# Reading a minibinder interface through its mutants

The target was the Apea-like HEPN domain-containing protein from Bacteroidota bacterium, or possibly one domain of it.

Target sequence: MDYNIFIKEWVKRSERKEGEDFIDIGDKFISLWIAFNAWLKSQFGENKYDCDLKNDLISFSPMEDVFNEFKNNNKELDRLRNYKVKNMKFPEDESKKKSYNGSFSLLIEVLYEIRCNLFHGRKDLNSDDQIDKELVELAYKILSPLFKKYLEIYNFNLL

Starting minibinder sequence: SLSPAEVQDKLFDEAFRLAMQLRRLGGDGDLGEEFWDLIEDALLHFSKEDLEEVLGVLRDYKTKEEVEAEIRKIMAAIRAIQARRAAAQ

The two are predicted to dock like this:
Amino acid sequence: MDYNIFIKEWVKRSERKEGEDFIDIGDKFISLWIAFNAWLKSQFGENKYDCDLKNDLISFSPMEDVFNEFKNNNKELDRLRNYKVKNMKFPEDESKKKSYNGSFSLLIEVLYEIRCNLFHGRKDLNSDDQIDKELVELAYKILSPLFKKYLEIYNFNLL
Amino acid sequence: SLSPAEVQDKLFDEAFRLAMQLRRLGGDGDLGEEFWDLIEDALLHFSKEDLEEVLGVLRDYKTKEEVEAEIRKIMAAIRAIQARRAAAQ
Repeated sequence: MDYNIFIKEWVKRSERKEGEDFIDIGDKFISLWIAFNAWLKSQFGENKYDCDLKNDLISFSPMEDVFNEFKNNNKELDRLRNYKVKNMKFPEDESKKKSYNGSFSLLIEVLYEIRCNLFHGRKDLNSDDQIDKELVELAYKILSPLFKKYLEIYNFNLL
Repeated sequence: SLSPAEVQDKLFDEAFRLAMQLRRLGGDGDLGEEFWDLIEDALLHFSKEDLEEVLGVLRDYKTKEEVEAEIRKIMAAIRAIQARRAAAQ
């Protein structure tokens, strides 16, 4: 399997939808996540569990360096600070909420939580959908340029 | 016939619609996440022919119970393909 072709195709696919509704924003984010997760596996090992890949990424200086270039002038990161992201397995447990505080590690933790929450069933659909949409939109608007900038700098076999 | 990329797009579109439908219906909280993990693995690793096999299982459903049953059926098909691929190595 050629990871580079797959990654390139799915980054391109993440830009396909033009709508601003939850379904289109979700499509964009998850398409991007497919590319990003393929990159994680190509970089750190195909057989690793998601929690190990996350921890490897948190310690991966090249991506953190790109994040540090972004964080001082990025309005989506500033907006993300205003959210406390529920763990949808335990949605009433305040101690399990995650917040972005400006660090790369907490950004990654929050992005993973948003991805995991997306397909988790909801008991109170209407009150959660607007917040979920806002979080998914922020996740896409943060991850897309971060990942693309990383790929540009390191010439990630995009021949 | 569809290209490999077109088959991937079709599988993504149908599976995403089903997963979001399960979410809206308040289905089993862990099932949607498990389903999507399997779909992502299939999109990354499966041949065009194996992806077409998964597509052949997909149907349009209305109730939570029907959606959950269909998702479990798709997951079983993907797991069977994974086992076949592992045995061939």

All structures and changes in binding described here were predicted by computation, not measured.

## 1. E40→Q

Here E40→Q raised predicted binding, and the mutant became the current lead. In the binder's second helix, E40 had packed against target I34 and formed a salt bridge with target R115. Glutamine hydrogen-bonded to both R115 and N37 of the target and rested against N37. An amide can donate as well as accept hydrogen bonds, which may have suited this pair of neighbours. Nearby, binder D41 gained a salt bridge with target K41, and binder L44 reached target A38.

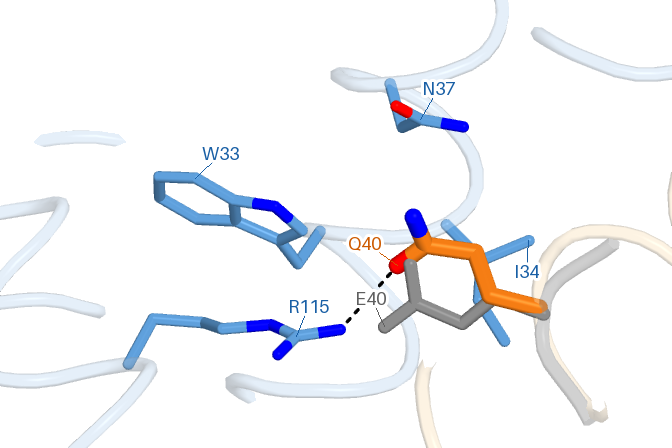
E40→Q near target W33, I34, N37 and R115, with the old side chain gray, the new one orange and target residues blue. Each close-up shows one of several predicted models, with close polar atoms joined by dashes; the text goes by what most predictions agree on, which may be fewer bonds.

## 2. D37→N

With D37→N, the modelled complex stayed about as stable as before, and the current lead was kept. Binder D37, also in helix 2, had formed a salt bridge with target R115 while lying near the like-charged target D50. Asparagine removed that repulsion but reduced the salt bridge to a hydrogen bond. The gain and loss may have cancelled.

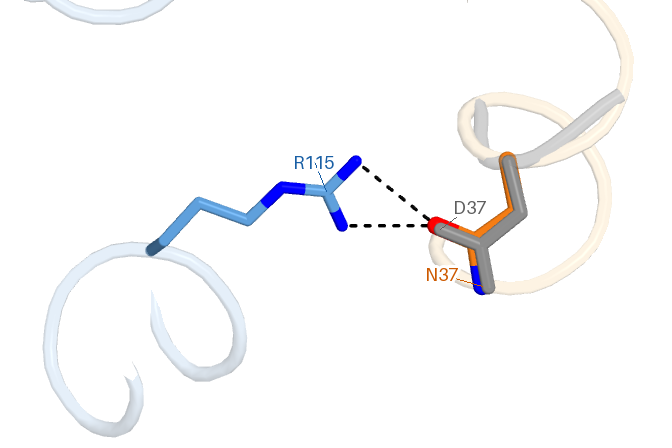
D37→N beside target R115.

## 3. Q40→L

The thing to know about Q40→L is that it weakened the predicted interaction, so glutamine stayed. Leucine packed against target I34 but could not hydrogen-bond to target N37 or R115, and the salt bridge from binder D41 to target K41 disappeared. New packing elsewhere did not compensate. Of the residues tried at position 40, the neutral amide seemed the best match for these polar partners.

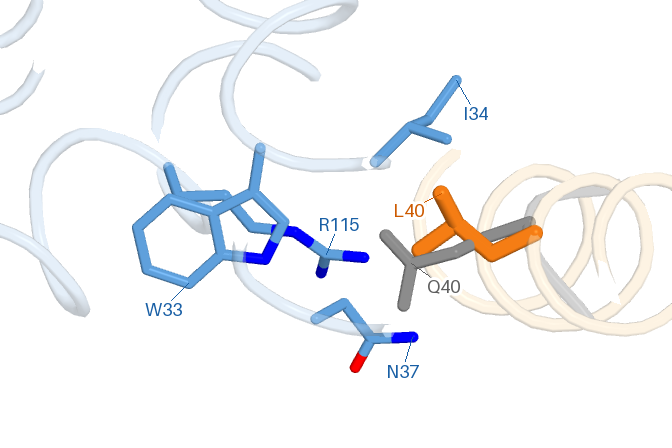
Q40→L among target W33, I34, N37 and R115.

## 4. F12→H

The F12→H mutant was expected to bind on par with the current lead and was not adopted. In the binder's first helix, F12 had lain against target W10, D27, I30, S31 and I34. Histidine kept W10 and S31, added a hydrogen bond to S31 and touched target R13, but let go of the rest. The new bond, with fresh packing from binder F16 and E33, may have offset the loss.

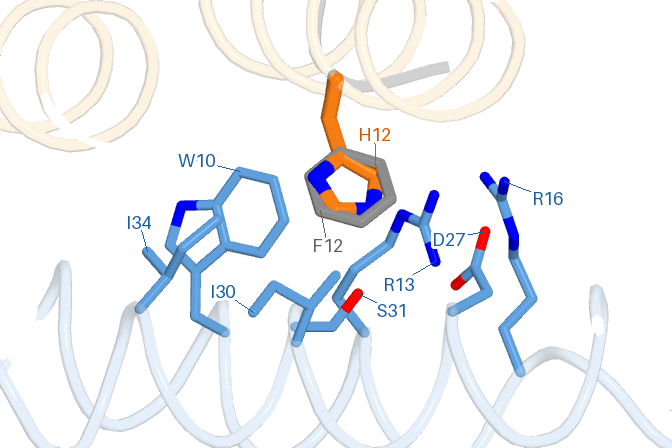
F12→H with target W10, R13, D27, I30, S31 and I34.

## 5. D9→E

D9→E appeared to have little effect on predicted binding, and aspartate was retained. Binder D9, in helix 1, had formed salt bridges with target R13 and R16. The longer glutamate kept the bridge to R16 and packed against R13 instead. Either acid seemed to suit this positive patch.

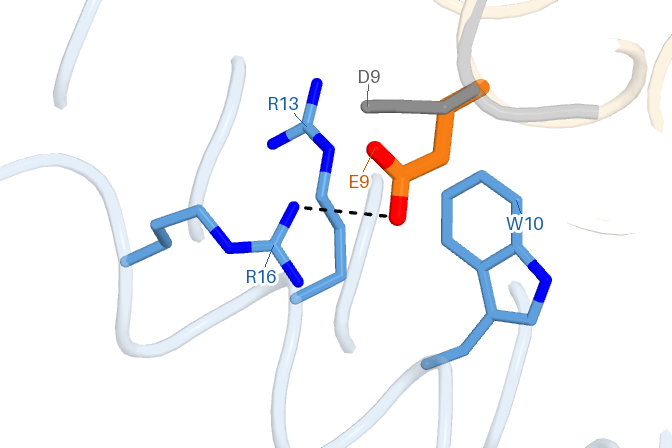
D9→E near target W10, R13 and R16.

## 6. F12→L

Here F12→L lowered predicted binding sharply, and the mutant was discarded. Leucine touched target W10, R13 and I34 but gave up the ring's contacts with target D27, I30 and S31. Losses spread further: binder M20 left target F119, binder E33 left target C116, and binder D41 no longer paired with target K41. Leucine's branched shape may have unsettled the wider interface, although the contacts did not establish a cause.

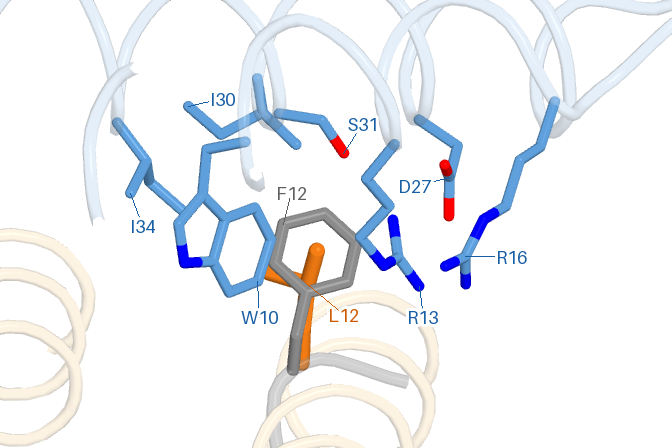
F12→L with target W10, R13, D27, I30, S31 and I34.

## 7. R23→W

Owing to R23→W, the modelled complex weakened, and the current lead stood. From helix 1, binder R23 had packed against target F22, formed salt bridges with target D129 and D132, and hydrogen-bonded to the backbone of target N117, L118 and H120. Tryptophan packed against target F22, G121 and R122, but of the polar links only the H120 bond survived. Extra packing was apparently a poor substitute for arginine's charge and hydrogen-bond donors.

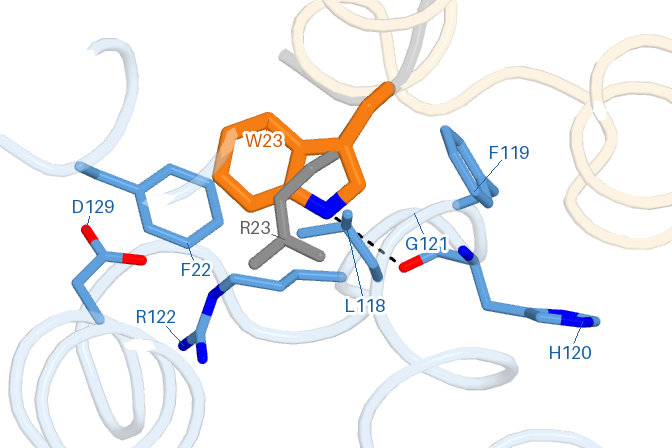
R23→W near target F22, L118, H120, G121, R122 and D129.

## 8. R23→E

The main point about R23→E is that it weakened the predicted interaction, so arginine remained. Glutamate touched only target G121, losing the salt bridges, the backbone hydrogen bonds and the packing on target F22. A carboxylate cannot pair with aspartates or donate to backbone carbonyls. Both replacements at position 23 thus suggested a site suited to a long, positive donor.

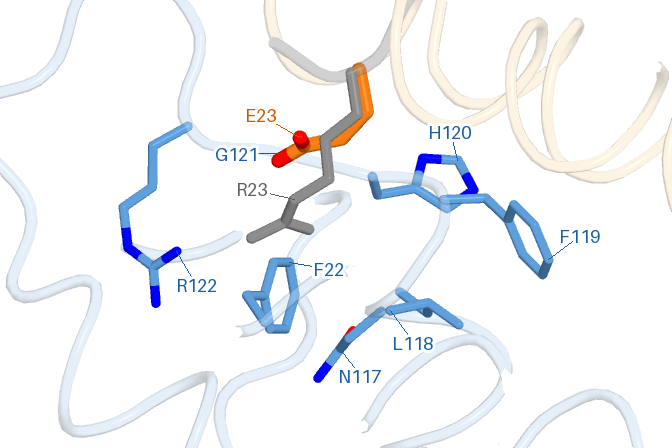
R23→E near target F22, N117, L118, H120 and G121.

## 9. E33→L

The E33→L mutant was predicted to bind about as well as the current lead, which stayed in place. Binder E33, in helix 2, had packed against target C116 and hydrogen-bonded to target H120. Leucine kept C116 and added target F119, while binder D30 took up a hydrogen bond to H120. The exchange seemed roughly even.

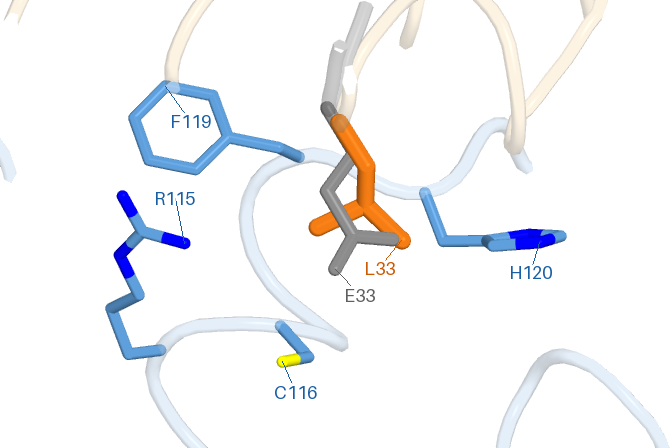
E33→L beside target R115, C116, F119 and H120.

## 10. G32→Y

G32→Y appeared to impair binding in the model and was dropped. Binder G32, in helix 2, had only grazed target F119. Tyrosine packed against that ring, but binder E33 lost target C116 and binder F12 lost target D27. The bulky side chain may have gained its contact by displacing others.

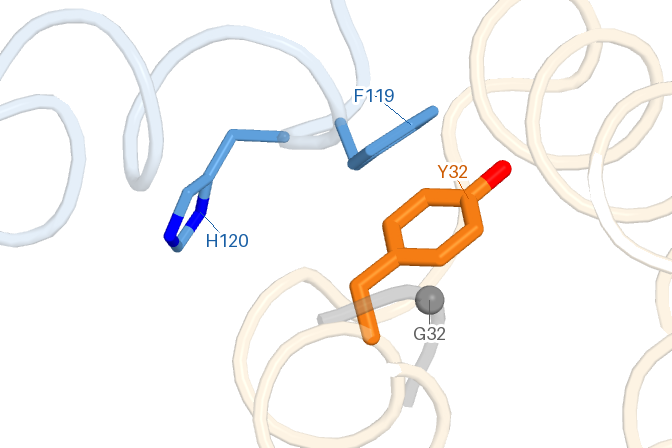
G32→Y beside target F119 and H120.

## 11. Q8→R

Here Q8→R kept predicted binding steady and was not carried forward. Binder Q8, in helix 1, had made only glancing contact with target F6, E9 and W10. Arginine packed against F6 and formed a salt bridge with E9. Ion pairs at the rim of an interface compete with water, which might explain why this one brought no clear benefit.

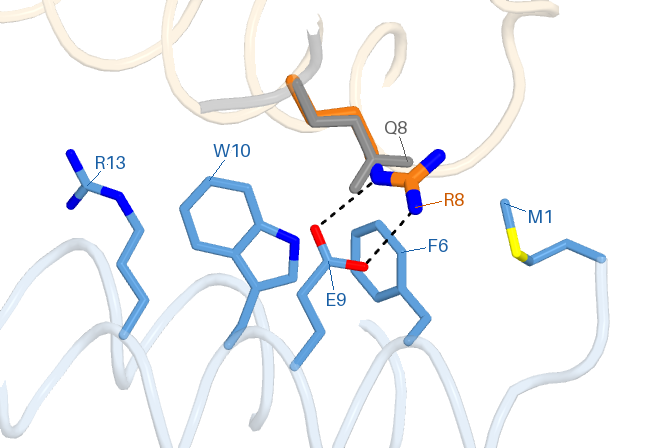
Q8→R near target M1, F6, E9, W10 and R13.

## 12. E33→V

After E33→V, the modelled complex held together much as before, and the current lead was unchanged. Valine could not make glutamate's hydrogen bond to target H120, but packed against target C116, F119 and H120. As with leucine, nonpolar contact seemed to make up for the missing bond.

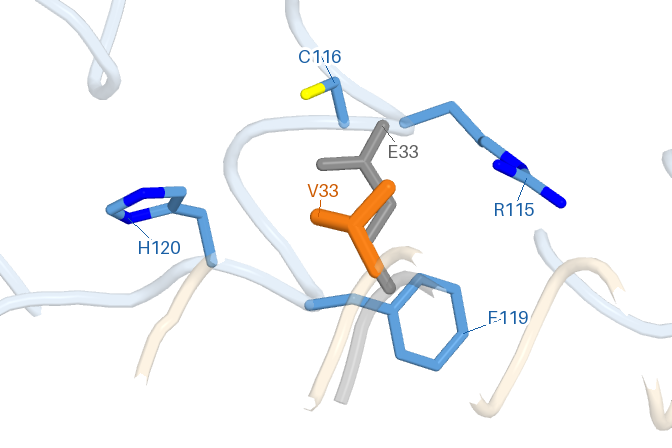
E33→V beside target R115, C116, F119 and H120.

## 13. D13→E

The thing to know about D13→E is that it left the predicted interaction essentially alone, so aspartate stayed. Binder D13, in helix 1, had paired with target R16 while sitting close to the negative target D27. Glutamate kept that pairing and added a salt bridge to target K17. It remained near D27, however, and that repulsion may have limited any gain.

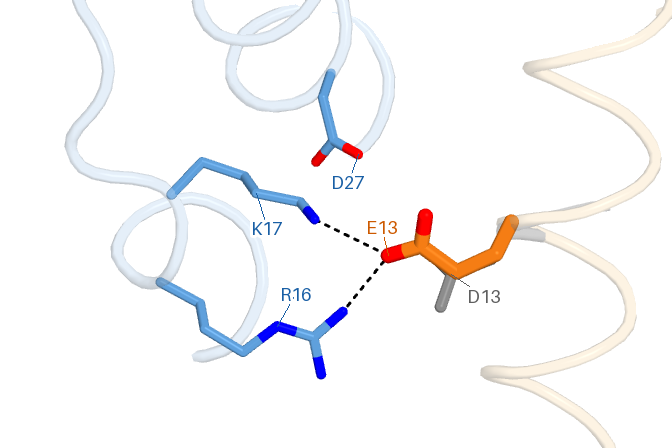
D13→E among target R16, K17 and D27.

## 14. E33→M

The E33→M mutant was expected to match the current lead in binding and did not replace it. Like valine, methionine traded the hydrogen bond to target H120 for packing against target C116, F119 and H120. Acidic, branched and flexible nonpolar side chains had all fared alike, suggesting that position 33 was tolerant.

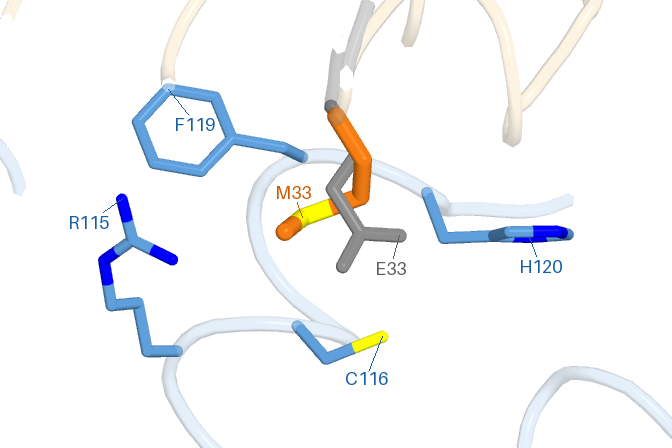
E33→M beside target R115, C116, F119 and H120.

## 15. F12→A

F12→A appeared to make little difference to predicted binding, and phenylalanine was kept. Of the ring's contacts, alanine retained only target W10. Elsewhere, binder M20 lost target F119, while binder Q8 hydrogen-bonded to target R13, binder F16 reached target L118 and binder E33 reached F119. Such adjustments may have compensated. The ring was evidently dispensable in the model, and the contacts did not explain why leucine had fared so much worse than alanine.

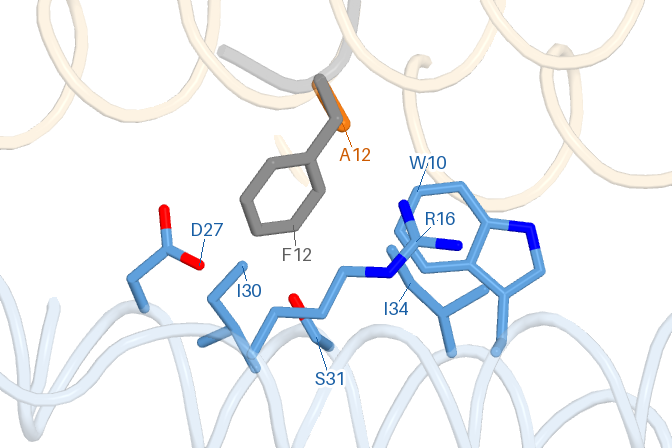
F12→A with target W10, D27, I30, S31 and I34.

## 16. W36→L

Here W36→L lowered predicted binding, so tryptophan stayed. From helix 2, binder W36 had spanned target I30 and F119. Leucine reached only F119, and binder Q40 lost its hydrogen bond to target R115. Despite some new packing elsewhere, the broad indole ring seemed better able to cover this hydrophobic patch.

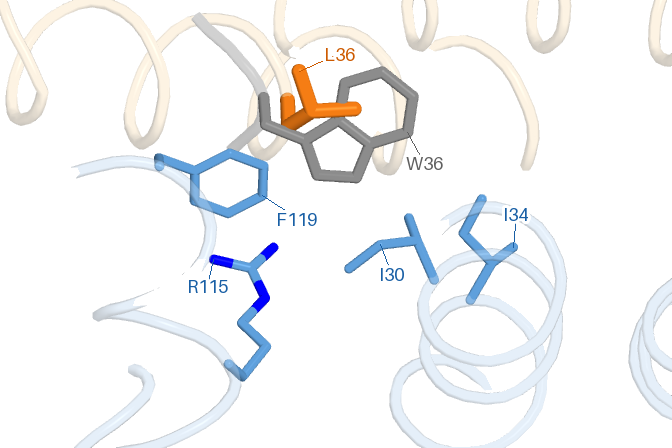
W36→L among target I30, I34, R115 and F119.

## 17. E70→T

Owing to E70→T, the modelled complex strengthened, and this mutant became the current lead. Position 70 lay in the binder's fourth helix, where neither residue made lasting contact with the target. Binder E33 gained packing against target H120, while binder D41 lost its salt bridge to target K41. These shifts did not clearly explain the improvement, which may have arisen indirectly through the binder's fold or charge.

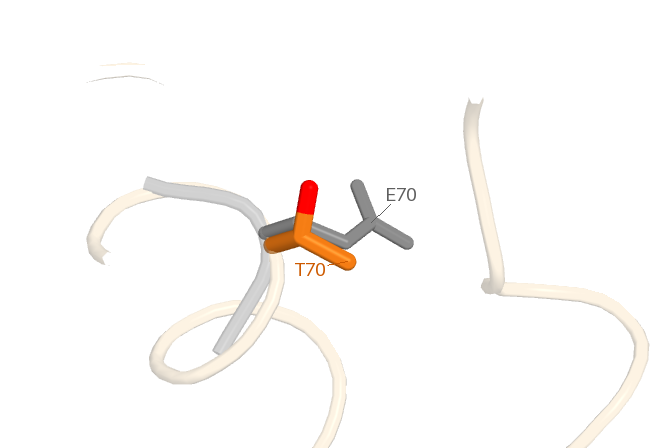
E70→T, with no target residue close enough to be drawn.

## The resulting design

The best design overall carried E40→Q + E70→T. It was predicted to bind far better than the starting design, with a confidently modelled interface.

Final sequence: SLSPAEVQDKLFDEAFRLAMQLRRLGGDGDLGEEFWDLIQDALLHFSKEDLEEVLGVLRDYKTKEEVEATIRKIMAAIRAIQARRAAAQ

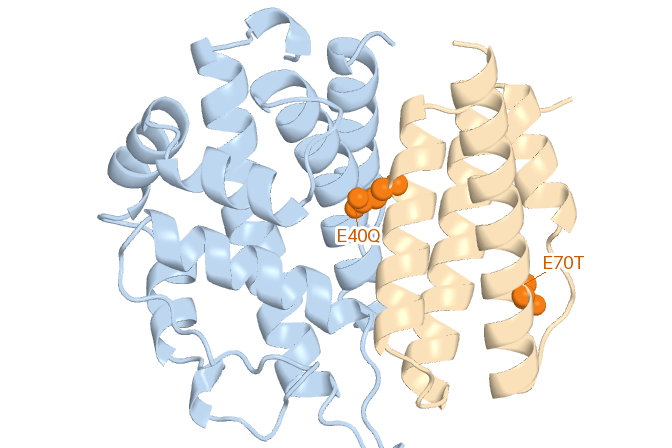
The whole final complex, with the target pale blue, the binder pale orange and the side chains that differ from the start as orange spheres.

## What the predictions favored

Three binder positions stood out. The predictions favored arginine at 23, to meet target D129, D132 and the backbone around N117 to H120. They favored a large aromatic at 36, across target I30 and F119, and a neutral amide at 40, beside target N37 and R115. Away from the interface, they preferred threonine to glutamate at 70.

Binder F16, A19 and M20 supplied further packing around target I23, G26, L118 and F119, while binder L43 and L44 covered target W10 and F6, respectively. None of these positions was varied.

Other binder positions allowed a choice: either acid at 9 and 13, aspartate or asparagine at 37, glutamine or arginine at 8, and glutamate, leucine, valine or methionine at 33. Position 12 accepted phenylalanine, histidine or alanine.

The predictions argued against leucine at 12 above all, and also against leucine at 36 or 40, tryptophan or glutamate at 23, and tyrosine in place of glycine at 32. Adding a contact was not enough by itself to improve predicted binding.